# Shaping a Minibinder for the Antitoxin EndoAI

Our target is the antitoxin EndoAI, a CopG family transcriptional regulator. The site is a largely helical stretch in the C-terminal half of the sequence shown.

Target: MARTTKVIGFSLPPDIYNQVVDLAKDEGKSKSELFRDMVRVYQEYIEEQRWAKISKWGAETARRLGIKSEEDLDKFLNEA

Starting binder, 65 residues: MSLDEALAEAERVAETSSDPEAPKIFAELLKKFTFAYEKGEFKSLKAQSEAFKNDLEEYIAEFGQ

All structures and binding outcomes here come from computation, not measurement. Each mutant is made from the template, our best binder so far, and compared with it.

## Mutant 1

Problem: Binder Ala27 touches target Ala62, and Leu30 meets target Gly58 and Thr61. Binder Tyr37 hydrogen-bonds to target Glu48, while Glu38 grazes target Ser55. Determine whether alanine 27 to valine, leucine 30 to lysine, tyrosine 37 to phenylalanine and glutamate 38 to aspartate together retain, exceed or fall short of the template's binding.

Solution: Predicted binding falls far short, and no reliable complex emerges. Burying lysine's charge or losing the hydrogen bond could be responsible.

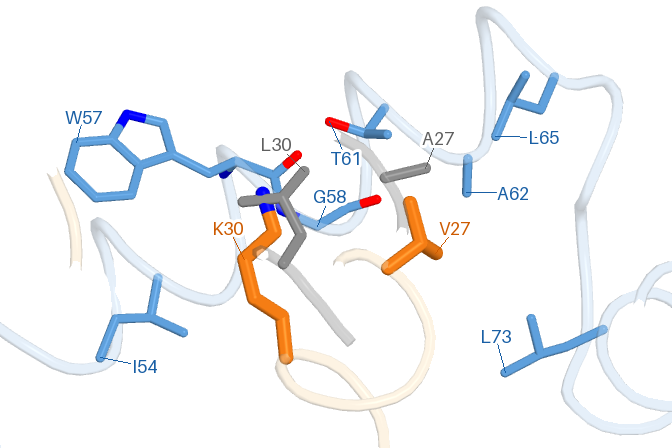
Leucine 30 to lysine and alanine 27 to valine (old gray, new orange) near target Gly58, Thr61 and Ala62 (blue). Only one of the repeated predictions is pictured each time, with dashes for its possible hydrogen bonds; the description keeps to bonds found in a majority of the models.

## Mutant 2

Problem: Binder Asp4 grazes target Arg50, while Glu11 touches target Trp57 and pairs with target Arg64. Should we avoid combining aspartate 4 to tryptophan, glutamate 11 to valine, alanine 27 to tryptophan and leucine 30 to tyrosine?

Solution: Yes, predicted binding drops sharply. Placement is uncertain, but large rings at 27 and 30 may crowd the target helix.

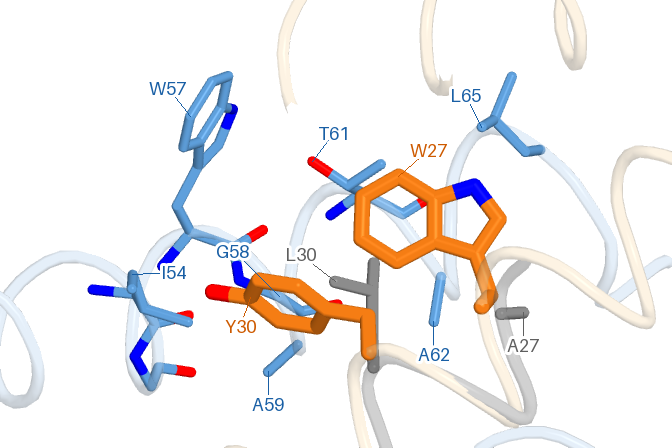
Alanine 27 to tryptophan and leucine 30 to tyrosine, overlaid on the template's pose near target Gly58 and Ala62.

## Mutant 3

Problem: Binder Phe52 rests against target Trp51. Does phenylalanine 52 to valine compromise recognition?

Solution: Yes, predicted recognition suffers severely, leaving no trustworthy pose. Valine is probably too short to reach the tryptophan or support the binder's core.

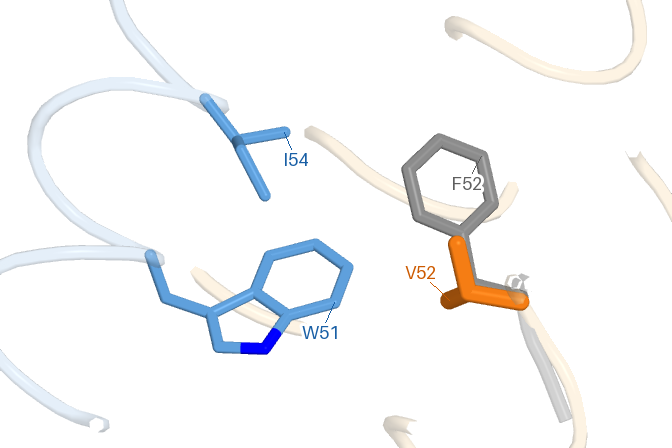
Phenylalanine 52 to valine, overlaid on the template's pose beside target Trp51 and Ile54.

## Mutant 4

Problem: Binder Glu11 contacts target Trp57 and Arg64, whereas Lys31 has no steady partner. Are glutamate 11 to arginine and lysine 31 to isoleucine likely to make the binder stickier?

Solution: Yes, it is predicted to be stickier and becomes our template. Binder Arg11 keeps target Trp57, and Ile31 nestles among target Thr61, Ala62, Ile67 and Leu73, plausibly burying nonpolar surface. The pose shifts: salt bridges to target Arg64 disappear, and binder Lys24 reaches target Phe76 and Leu77. This comparison cannot separate the two mutations.

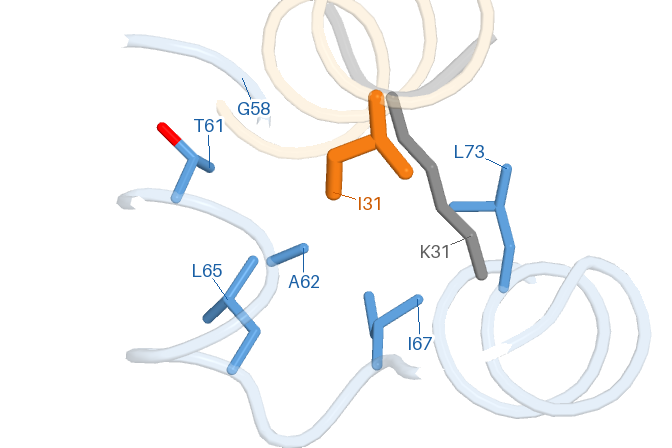
Lysine 31 to isoleucine near target Ile67 and Leu73, with the old binder overlaid on the new pose.

## Mutant 5

Problem: Binder Ile31 occupies that largely nonpolar pocket. May I ask whether isoleucine 31 to serine loosens the hold?

Solution: Yes, the modelled hold weakens. Serine only brushes the pocket, and binder Lys24 loses hydrogen bonds to the target backbone. Nonpolar bulk at 31 appears to matter.

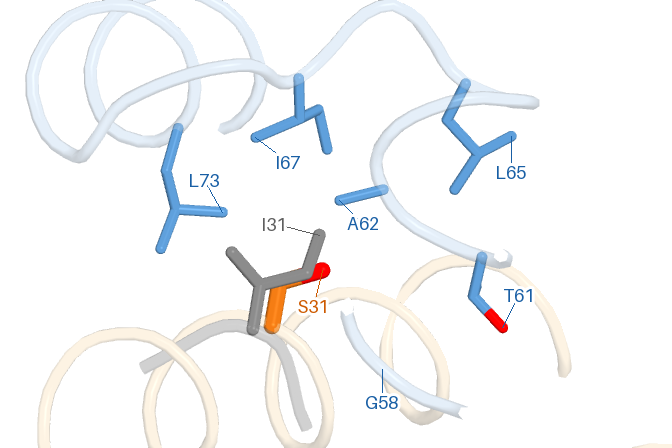
Isoleucine 31 to serine among target Ala62, Ile67 and Leu73.

## Mutant 6

Problem: Binder Arg11 lies against target Trp57, and Val13 lacks steady target contact. Determine how arginine 11 to glutamate with valine 13 to isoleucine compares with the template.

Solution: It retains about the same predicted binding, so the template stays. Glutamate still touches the tryptophan. Tolerance of this charge reversal suggests that binder Ile31 drives the earlier gain.

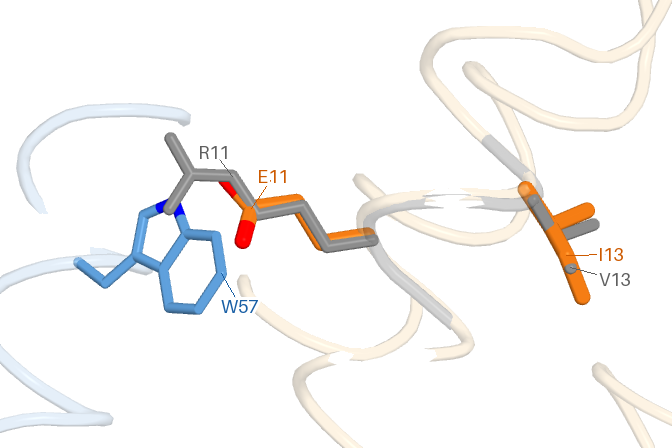
Arginine 11 to glutamate and valine 13 to isoleucine, with target Trp57.

## Mutant 7

Problem: Binder Lys39 skims target Glu70, and Gln48 leans on target Trp51. Should lysine 39 to isoleucine with glutamine 48 to arginine be avoided?

Solution: Not necessarily; the prediction is neutral, and the template stands. Binder Ile39 finds no steady partner, while Arg48 keeps the tryptophan contact, presumably through its hydrocarbon stem.

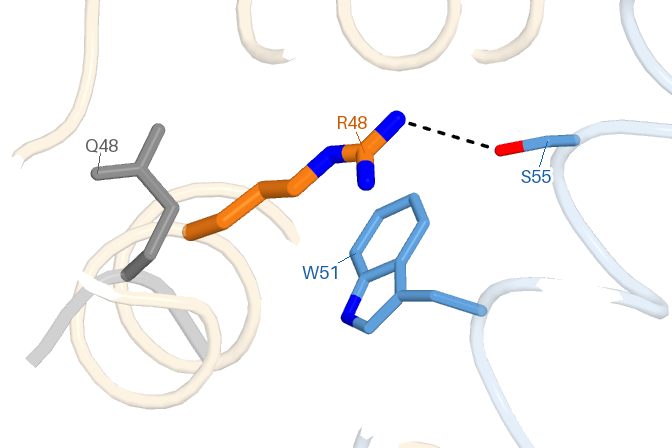
Glutamine 48 to arginine beside target Trp51 and Ser55.

## Mutant 8

Problem: Binder Ile31 fills its pocket, while Glu38 now makes no lasting target contact. Do isoleucine 31 to glutamate and glutamate 38 to serine compromise recognition?

Solution: Yes, computed recognition deteriorates greatly, with no dependable pose. The likelier cause is the cost of stripping water from a charge to bury it at 31.

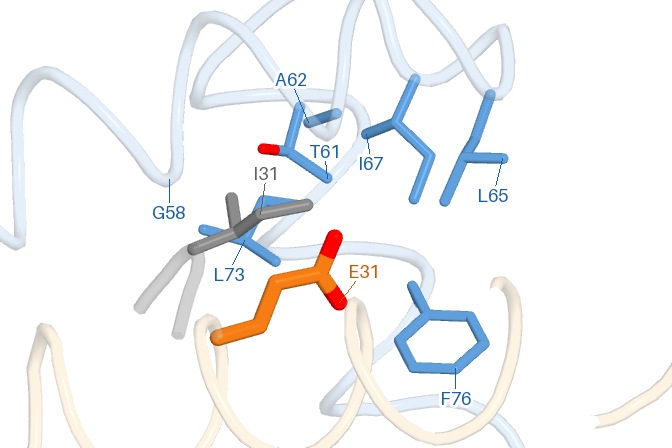
Isoleucine 31 to glutamate near target Ala62, Ile67 and Leu73.

## Mutant 9

Problem: Binder Leu7 contacts target Ile54 and Trp57, and Ile31 sits in the pocket. Are leucine 7 to tyrosine and isoleucine 31 to tryptophan likely to increase stickiness?

Solution: No, we expect a far less sticky binder, and it cannot be reliably placed. Either ring may overfill space suited to a branched side chain.

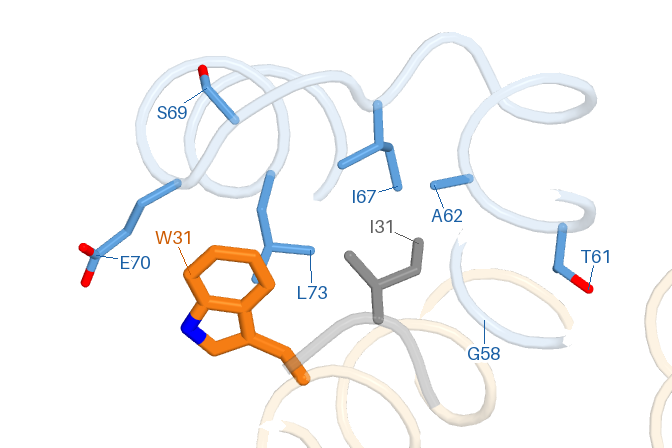
Isoleucine 31 to tryptophan near target Thr61, Ile67 and Leu73.

## Mutant 10

Problem: Binder Arg11 touches target Trp57, while Ala51 has no regular target partner. Do arginine 11 to leucine and alanine 51 to serine reduce the hold?

Solution: Yes, the predicted hold is reduced. Leucine still meets the tryptophan and serine stays unengaged, so the contacts leave this unexplained.

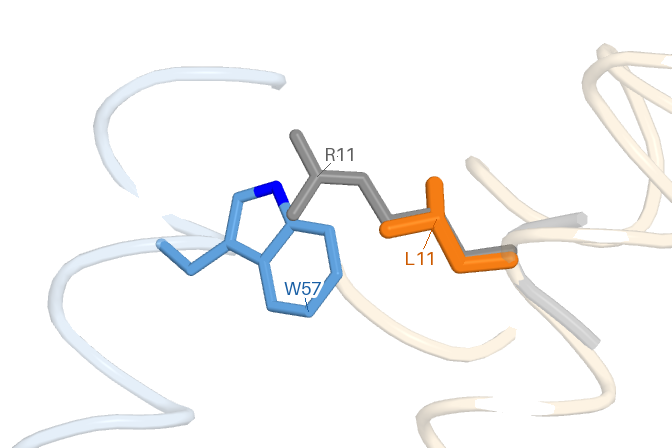
Arginine 11 to leucine beside target Trp57.

## Mutant 11

Problem: Binder Lys24 lies across target Phe76 and Leu77, hydrogen-bonding to their backbone and that of Glu79. Determine whether lysine 24 to methionine retains, exceeds or falls short of the template's binding.

Solution: Its predicted binding exceeds the template's, and we carry it forward. Methionine gives up the hydrogen bonds and touches target Phe76 and Ala80. A flexible, uncharged chain may be cheaper to bury here.

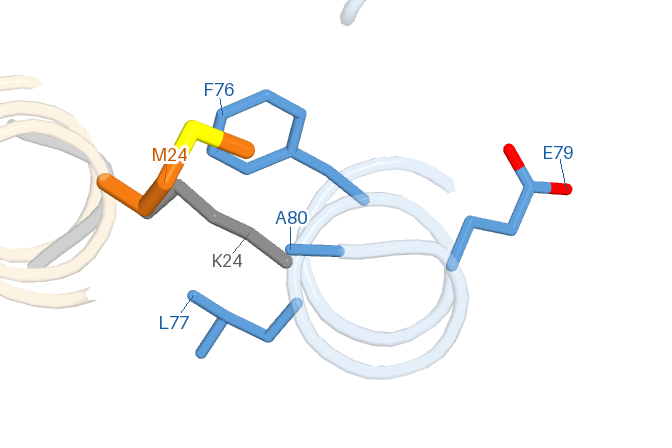
Lysine 24 to methionine near target Phe76, Leu77 and Ala80.

## Mutant 12

Problem: Binder Leu7 meets target Ile54 and Trp57, and Phe35 covers target Ile67 through Glu70. Should leucine 7 to arginine with phenylalanine 35 to tyrosine be avoided?

Solution: Yes, predicted binding plunges. Arginine keeps leucine's partners, while tyrosine leaves the target's loop, touching target Leu73 and hydrogen-bonding to Glu70. Charge against a nonpolar patch, or lost loop packing, may outweigh that bond.

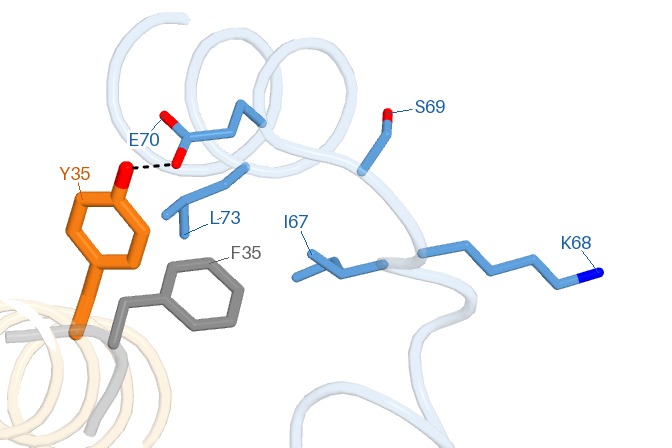
Phenylalanine 35 to tyrosine near target Ile67, Glu70 and Leu73.

## Mutant 13

Problem: Now consider binder Leu7 alone, against target Ile54 and Trp57. Does leucine 7 to alanine compromise recognition?

Solution: Yes, modelled recognition declines. Both contacts disappear, probably because a methyl group cannot span the gap.

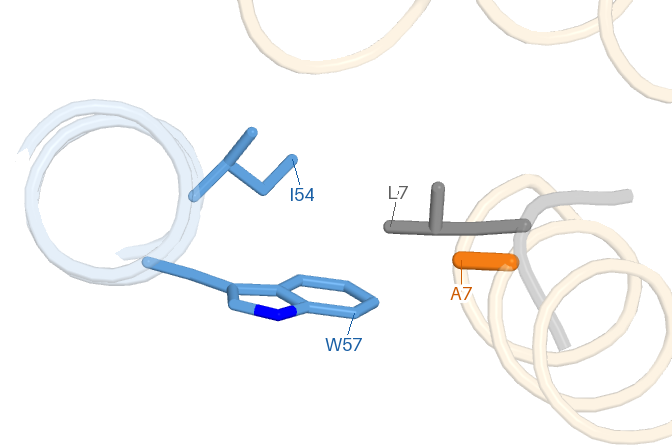
Leucine 7 to alanine beside target Ile54 and Trp57.

## Mutant 14

Problem: Binder Phe33 adjoins target Trp51. Is phenylalanine 33 to tyrosine likely to make the binder stickier?

Solution: No, predicted binding is about the same, and we keep the template. The ring contact persists, and the hydroxyl apparently adds little.

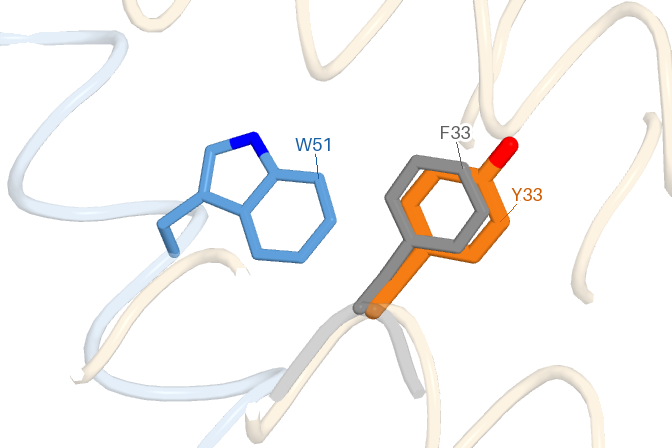
Phenylalanine 33 to tyrosine beside target Trp51.

## Mutant 15

Problem: Binder Met24 touches target Phe76 and Ala80, Glu28 meets target Leu73 and Leu77, Phe33 adjoins target Trp51, and Val13 lacks a steady partner. Do valine 13 to isoleucine, methionine 24 to lysine, glutamate 28 to glycine and phenylalanine 33 to tyrosine loosen the hold?

Solution: No, the predicted hold becomes firmer, and all four enter the template. Binder Lys24 regains hydrogen bonds to the backbone of target Leu77 and Glu79, Gly28 only skims the target, and contacts at 13 and 33 are unchanged. Removing glutamate from nonpolar surroundings may help, since the other changes show no benefit in earlier comparisons, but no mutant isolates it.

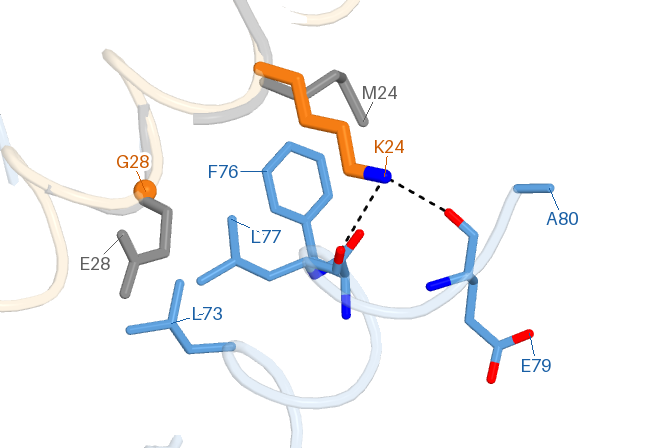
Methionine 24 to lysine and glutamate 28 to glycine near target Leu73, Phe76 and Leu77.

## Mutant 16

Problem: Binder Asp4 forms a salt bridge with target Arg50, and Phe52 contacts target Trp51 and Ile54. Determine how aspartate 4 to glycine with phenylalanine 52 to tryptophan compares with the template.

Solution: It roughly retains predicted binding, so the template stays. The salt bridge vanishes, while tryptophan keeps phenylalanine's partners. Both changes may be mild, or they may cancel.

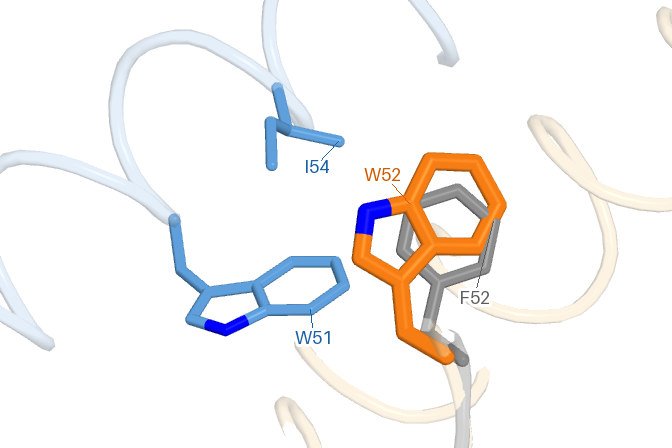
Phenylalanine 52 to tryptophan beside target Trp51 and Ile54.

## What the target wants

Mutant 15 is best overall, with far better predicted binding than the start. It carries Arg11, Ile13, Gly28, Ile31 and Tyr33, and its interface is modelled with confidence.

Final binder: MSLDEALAEARRIAETSSDPEAPKIFAGLLIKYTFAYEKGEFKSLKAQSEAFKNDLEEYIAEFGQ

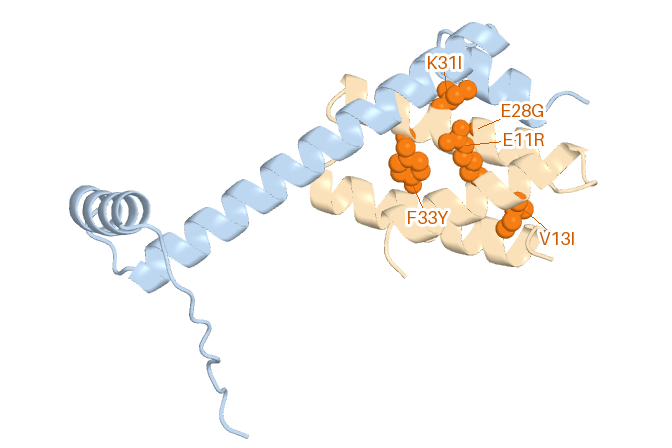
The final complex, with target pale blue, binder pale orange and side chains differing from the start as orange spheres.

The predictions favor medium-sized nonpolar side chains at two binder positions: isoleucine at 31, in the pocket by target Ile67 and Leu73, and leucine at 7, against target Ile54 and Trp57. They also favor an aromatic ring at 52 against target Trp51, where position 33 accepts phenylalanine or tyrosine. Binder Leu30 and Phe35 seem worth keeping, although that evidence comes from combined mutations.

Binder position 11 appears to accept either charge, and 24 accommodates methionine or lysine, with methionine ahead when compared alone. The predictions argue against shrinking 7, 31 or 52 and, less directly, against charges or large rings at 7, 30 and 31.